User: What chemical problem does a nanobody face on the T9SS type A sorting domain-containing protein from Flavobacterium?

Reply: The site mixes greasy side chains with polar groups across strands and loops. A binder must cover the former without leaving the latter buried and unpaired. All structures and binding outcomes here are computed predictions, not measurements.

User: The target sequence is: MNRTQVNTNFYTIYPNPSNNIVNIDLKDQENQPEKRATITGELFDMMGQSKSKVEISNNKATFSVRGLNKGIYVLKIHINDKVESHQIAVE

The starting nanobody is: EVQLVESGGGLVQAGGSLRLSCAASGSTFGILIMGWYRQAPGKQRVVVASIINGGIAYYSNSVKGRFTISRDNAKNTVYLQMNSLKPEDTAVYYCWLLRAYDGDYWGQGTQVTVSS

Predicted structure:
Amino acid sequence: MNRTQVNTNFYTIYPNPSNNIVNIDLKDQENQPEKRATITGELFDMMGQSKSKVEISNNKATFSVRGLNKGIYVLKIHINDKVESHQIAVE
Amino acid sequence: EVQLVESGGGLVQAGGSLRLSCAASGSTFGILIMGWYRQAPGKQRVVVASIINGGIAYYSNSVKGRFTISRDNAKNTVYLQMNSLKPEDTAVYYCWLLRAYDGDYWGQGTQVTVSS
Repeated sequence: MNRTQVNTNFYTIYPNPSNNIVNIDLKDQENQPEKRATITGELFDMMGQSKSKVEISNNKATFSVRGLNKGIYVLKIHINDKVESHQIAVE
Repeated sequence: EVQLVESGGGLVQAGGSLRLSCAASGSTFGILIMGWYRQAPGKQRVVVASIINGGIAYYSNSVKGRFTISRDNAKNTVYLQMNSLKPEDTAVYYCWLLRAYDGDYWGQGTQVTVSS
């Protein structure tokens, strides 16, 4: 079943701000994507450059922001045919 | 497919102001970032400003404090208010966006010329 990408996010992102490791974790056990979904994350800077890619397995992932310039980034989480996005501050 | 249409360029004296607009149409679902780049004659295209769906903006150092980017999410339109213009701001200004599903889109460019 394809869900229209609207205002409901599946994941929470922490810590935010971060200076090292960022966690992607399921926000609510009772609201999760389809079990068979392929779920990936990609981090972009404000110029649109991709800085990190990660696969989200079992509704969890981590990635490093160590060495990235301070500022605001956009994390795209692609869930089959849907996308959710998060703002991440790197300090 | 996304189409970007810029407007608002022109000739202005140093110290003057211009406001650029760019409307996105077509497959506008999943826009992550909208913004403006510029290219002066013989130079590389460089970022001017960008803005995300929460309204948080980025500015290059050369325009910080003089330019303001904003967006109207309902109209998929991004604006660049350019104040205190300098001859060094003379360039073709390109609207740009990053779409989650298929990457970058660029407008045709609008000429901004700042005379001294």

Numbering is sequential along each chain, with no antibody scheme. What does the nanobody mutation set L32G+I51F+Y58N do?

Reply: Predicted binding is much weaker, and the variant has no reliable placement. In the start, CDR1 Leu32 rests against target Phe44, Val74 and Lys76, while in CDR2 Ile51 grazes target Met46 and Tyr58 leans on it. Lost nonpolar cover may be responsible, but no single mutation can be blamed.

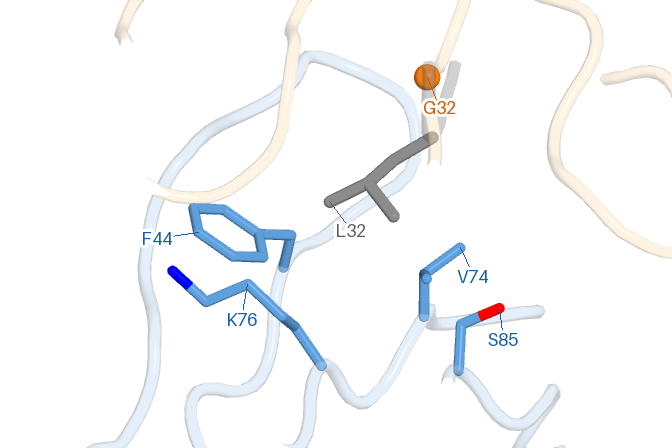
L32G is overlaid on the earlier pose near target Phe44, Val74 and Lys76, with the old side chain gray, the new residue orange and target residues blue. Each close-up shows one of several predicted models, with close polar atoms joined by dashes; only those that persist from model to model count as bonds in the text.

User: What about L32Q+I52V+G54N?

Reply: Computed binding drops sharply, with no dependable pose. Gln32 brings an amide to a largely greasy patch, and Val52 shortens a CDR2 side chain that meets target Met46 and Gln87. Either could hurt, as could replacing flexible Gly54, though it has no lasting contact.

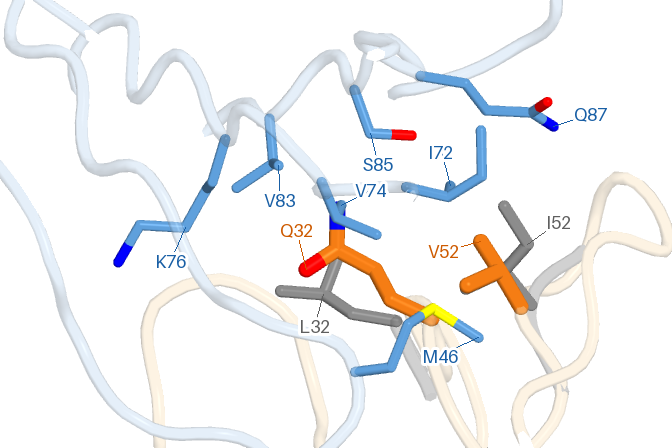
I52V and L32Q are overlaid on the earlier pose near target Met46, Val74 and Gln87.

User: And F29S?

Reply: Predicted binding is unchanged. Phe29 in CDR1 has no consistent partner, whereas serine hydrogen-bonds to target Asn7 in a different pose. That bond brings no net gain, and the start remains the incumbent, the design to beat.

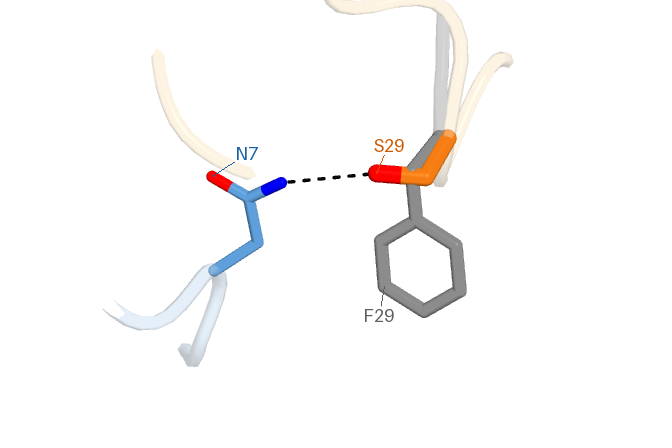
F29S appears beside target Asn7, with the old binder overlaid on the new pose.

User: How does Y101G fare?

Reply: Computed binding goes down. Tyr101 in CDR3 lies against target His78 and Val83 and hydrogen-bonds to the backbone of target Asp81. Glycine only brushes target Lys76 and His78, suggesting that the side chain supplies useful surface.

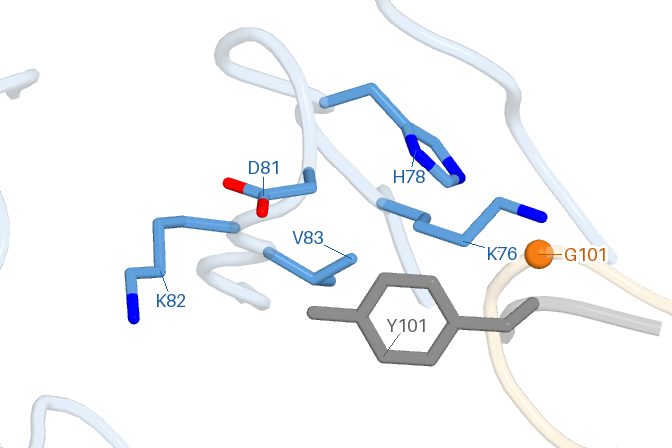
Y101G is shown with target Lys76, His78, Asp81 and Val83.

User: What comes of I33R+Y58L+Y101K?

Reply: The combination is computed to be highly unfavorable, with no trustworthy pose. Ile33 in CDR1 touches target Met46 and Val74, where a charged arginine would plausibly be costly to bury. The tyrosines at 58 and 101 go too, so the cause is uncertain.

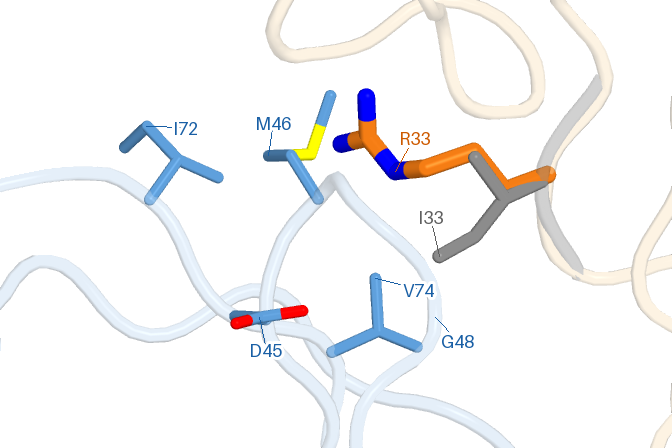
I33R is overlaid on the earlier pose near target Met46, Ile72 and Val74.

User: What does A100S do?

Reply: Predicted binding stays about level. Ala100 in CDR3 touches target Lys76 and Val83, and its backbone hydrogen-bonds to that lysine. The variant docks differently, with Ser100 bonding backbone to backbone with target Ser85, apparently an even trade. It is not kept.

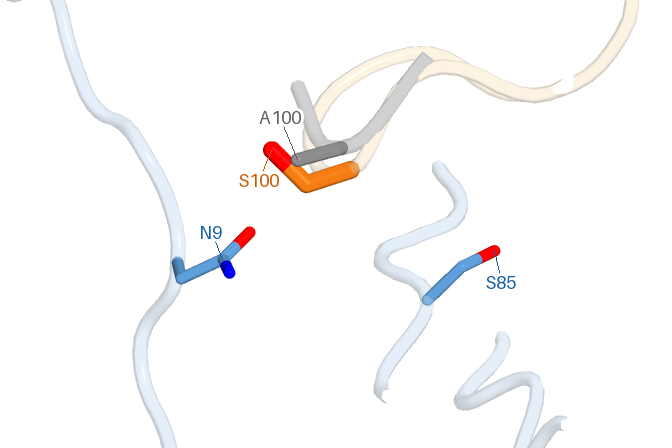
A100S appears near target Asn9 and Ser85, with the old binder overlaid on the new pose.

User: And Y58E?

Reply: Predicted binding is much stronger, and this variant becomes the incumbent. Tyr58 touches target Met46, while glutamate reaches both Met46 and Met47, presumably through its methylene groups. The nanobody shifts: Leu32 gains target Ser85 and His86, and Ile52 gains target Ile72. Meanwhile, framework Tyr37 loses its hydrogen bond to the target Met47 backbone, and CDR3 Trp96 leaves target Met47 and Gly48. The benefit may come from this reseating, since no salt bridge appears for Glu58.

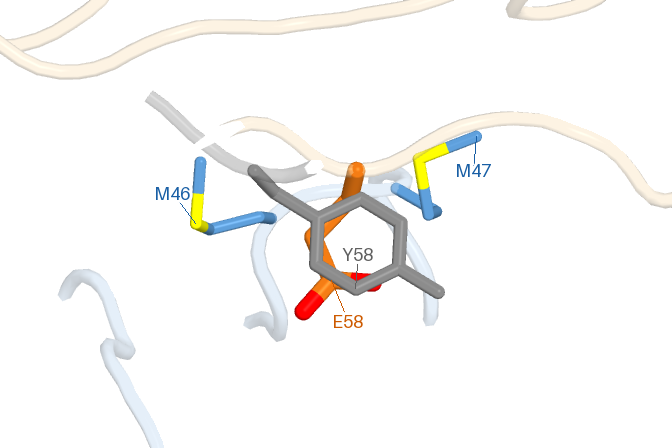
Y58E is shown with target Met46 and Met47.

User: What does A100T do on that background?

Reply: Computed binding hardly moves. Ala100 now pairs its backbone with that of target Ser85. Threonine keeps this and adds hydrogen bonds to target Asn9 and the Ser85 backbone, which may merely replace bonds to water. The incumbent stays.

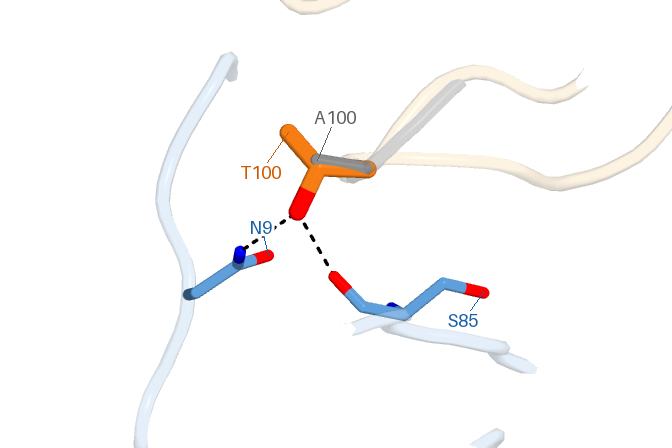
A100T is shown with target Asn9 and Ser85.

User: How about I52L?

Reply: Predicted binding is greatly reduced, and no convincing pose emerges. Ile52 fits against target Met46 and Ile72. Leucine is similarly greasy but branches farther from the backbone, so shape is the likely problem.

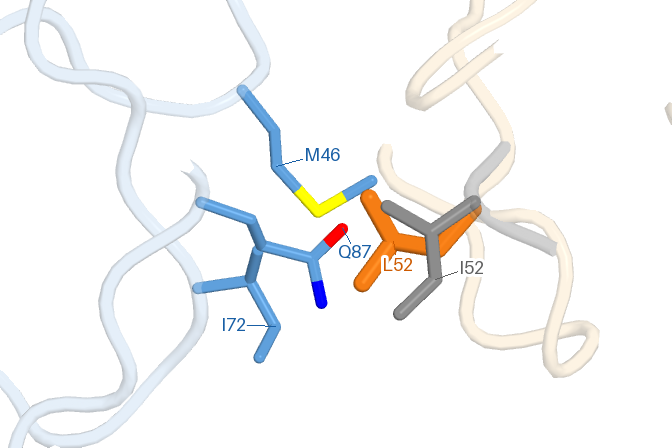
I52L is overlaid on the earlier pose near target Met46, Ile72 and Gln87.

User: And S50N+I52L+A57P?

Reply: Computed binding falls steeply, and the placement is unreliable. In CDR2, Ser50 hydrogen-bonds to the backbone of target Met46, and Ala57 just skims that residue. Asparagine adds bulk and proline constrains the backbone, but I52L alone already produces such a loss.

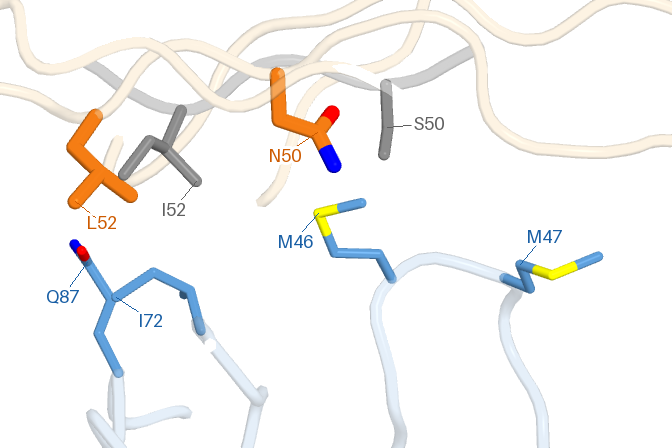
I52L and S50N are shown with target Met46, Met47, Ile72 and Gln87.

User: What happens with S50R+Y59M+L98N?

Reply: Predicted binding is far weaker, without a settled pose. Arginine may crowd target Met46, and asparagine makes position 98 in CDR3 polar, where leucine covers target Val74, Lys76 and Ser85. Tyr59 in CDR2 only grazes target Met47, so it is a less obvious suspect.

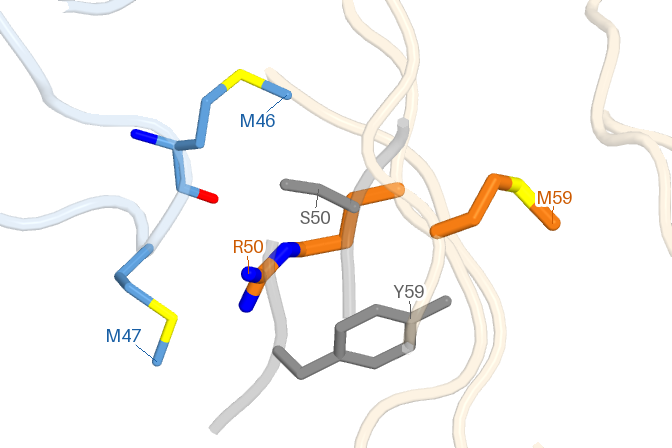
S50R and Y59M are shown with target Met46 and Met47.

User: What about S50V+A100T+Y101F?

Reply: Computed binding goes up, making this the incumbent. Val50 trades serine's hydrogen bond for nonpolar contact with target Met46. Thr100 again bonds to target Asn9 and Ser85, and Phe101 lies along target Asn7, Thr8 and Asn9, as Tyr101 does in the previous incumbent. Nanobody Asp104 loses a salt bridge to target Lys76. Since A100T alone is neutral, Val50 is a plausible contributor, but it is not isolated.

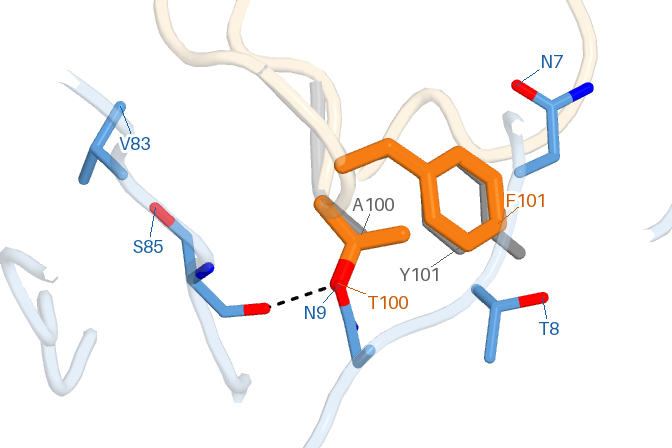
Y101F and A100T are shown with target Asn7, Thr8, Asn9 and Ser85.

User: How does V50W compare?

Reply: It is computed to be strongly unfavorable. Tryptophan still touches target Met46, but Ile52 loses that residue, CDR2 Ile56 loses target Ile72, and Leu98 loses target Lys76. The large ring probably props the surfaces apart.

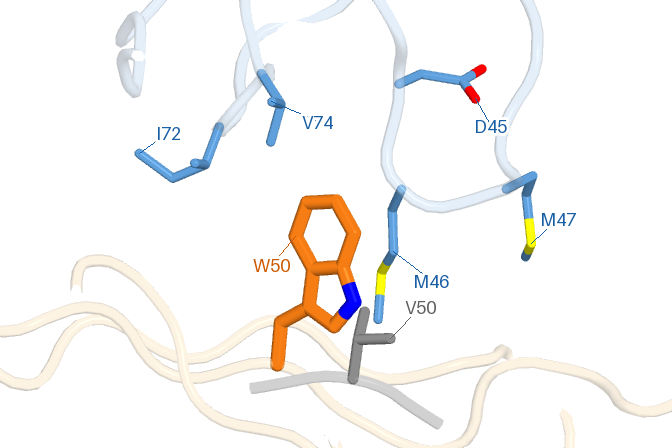
V50W is shown with target Met46, Met47, Ile72 and Val74.

User: And Y59L?

Reply: Predicted binding is essentially the same. Both side chains merely brush target Met47, which fits a peripheral position. The incumbent keeps Tyr59.

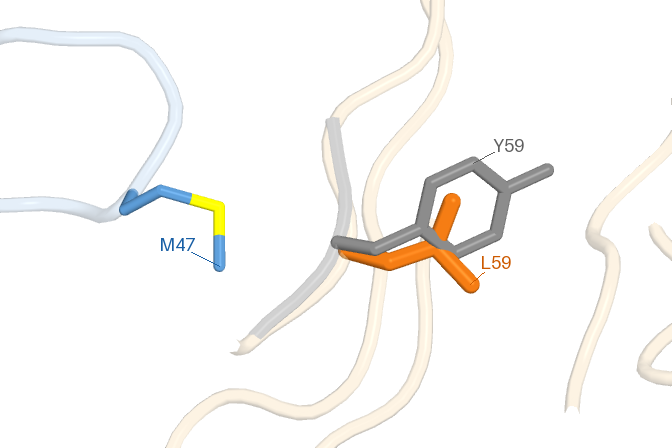
Y59L is shown beside target Met47.

User: What does E58N+R99K+D102S do?

Reply: Computed binding goes down a long way. The shorter Asn58 keeps target Met46 but loses Met47. In CDR3, Lys99 gives up arginine's hydrogen bond to target Asn7 and only skims target Ser85, while Ser102 loses aspartate's faint contact with target Val83. Thr100 also loses its bond to target Asn9 and one to the Ser85 backbone. Both loops seem to loosen, so blame cannot be assigned.

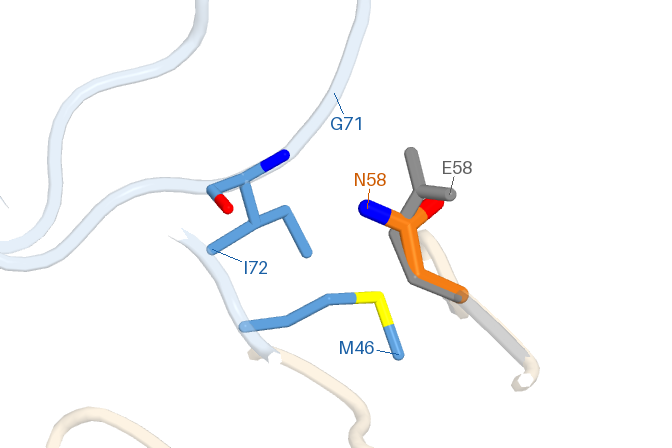
E58N appears near target Met46 and Ile72, with the old binder overlaid on the new pose.

User: How about S27Y+T100V+F101T?

Reply: Predicted binding is markedly reduced. Tyr27 in CDR1 reaches target Arg3, where serine has no regular contact. However, Val100 lacks threonine's hydroxyl and keeps only the backbone pairing with target Ser85. Thr101 just grazes target Thr8 and Val83, where the ring spans target Asn7 to Asn9. These CDR3 losses probably outweigh the new contact.

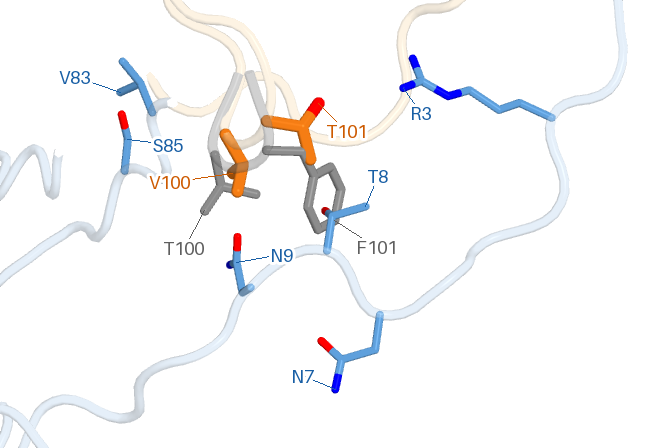
F101T and T100V are shown with target Asn7, Thr8, Asn9, Val83 and Ser85.

User: And F29E+I52N+F101Y?

Reply: Predicted binding is improved, and this variant takes over as incumbent. Glu29 hydrogen-bonds to target Asn7, which Phe29 does not. Asn52 keeps target Met46, gives up Ile72, and turns a simple contact with target Gln87 into a hydrogen bond. Tyr101 covers the same loop as phenylalanine. Nearby, CDR2 Asn53 also bonds to target Gln87, Ile33 gains target Met46, and Leu32 moves from target His86 to Gln87. Satisfying the target's amides may explain the gain, though the mutations are not separated.

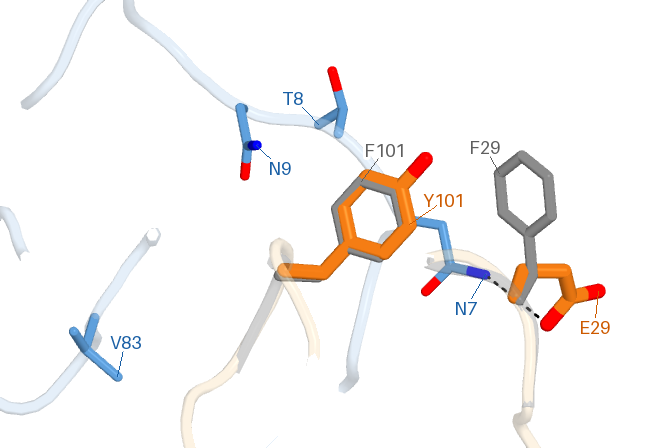
F101Y and F29E are shown with target Asn7, Thr8 and Asn9.

User: What about L32A?

Reply: Predicted binding is weaker. Leu32 lies against target Ser85 and Gln87, whereas alanine scarcely reaches Gln87. Asn52 loses target Met46, and Thr100 loses its bond to target Asn9 and one to the Ser85 backbone. Despite a new backbone bond between Asp102 and target Val83, leucine's bulk seems to help seat the neighboring loops.

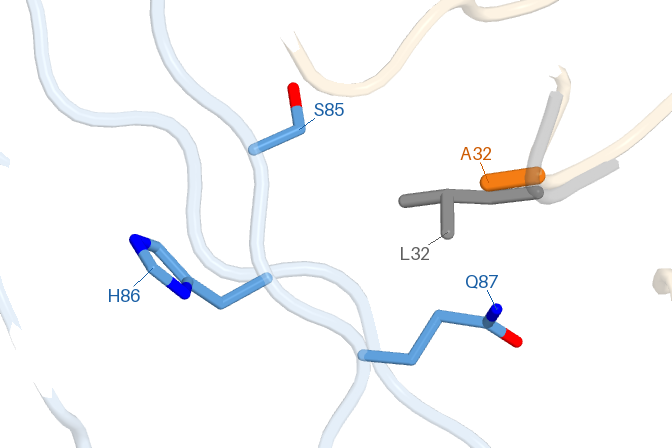
L32A is shown with target Ser85, His86 and Gln87.

User: Which design comes out best overall?

Reply: The one carrying F29E+S50V+I52N+Y58E+A100T, with position 101 back at tyrosine. Its predicted binding is far stronger than the start's, and its interface is modelled with confidence.

Its sequence is: EVQLVESGGGLVQAGGSLRLSCAASGSTEGILIMGWYRQAPGKQRVVVAVINNGGIAEYSNSVKGRFTISRDNAKNTVYLQMNSLKPEDTAVYYCWLLRTYDGDYWGQGTQVTVSS

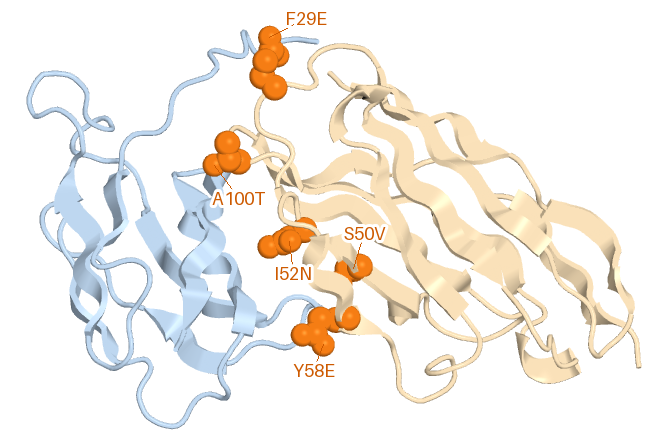
The final complex has the target in pale blue, the binder in pale orange and side chains that differ from the start as orange spheres.

User: So what does this target want from a binder?

Reply: The predictions favor close, modestly sized cover for the target's Met46 and Met47 loop, supplied by nanobody Ile33, Val47, Val50, Asn52 and Glu58. Replacing tyrosine with glutamate at 58 is the clearest single gain. Along the target's strands, they favor aliphatic side chains: Leu32 on Ser85 and Gln87, Ile56 on Ile72, and Leu98 on Val74 and Ser85.

In the best model, polar partners surround this center. Nanobody Asn52 and Asn53 meet target Gln87, Glu29 and Arg99 meet target Asn7, and Thr100 meets target Asn9 and Ser85, although an added hydrogen bond alone need not help. An aromatic ring at 101, tyrosine or phenylalanine, covers target Asn7 to Asn9.

The predictions argue against tryptophan at 50, leucine at 52, and stripping the side chain at 32 or 101. Arginine at 33 or 50 is also suspect, though it appears only alongside other mutations.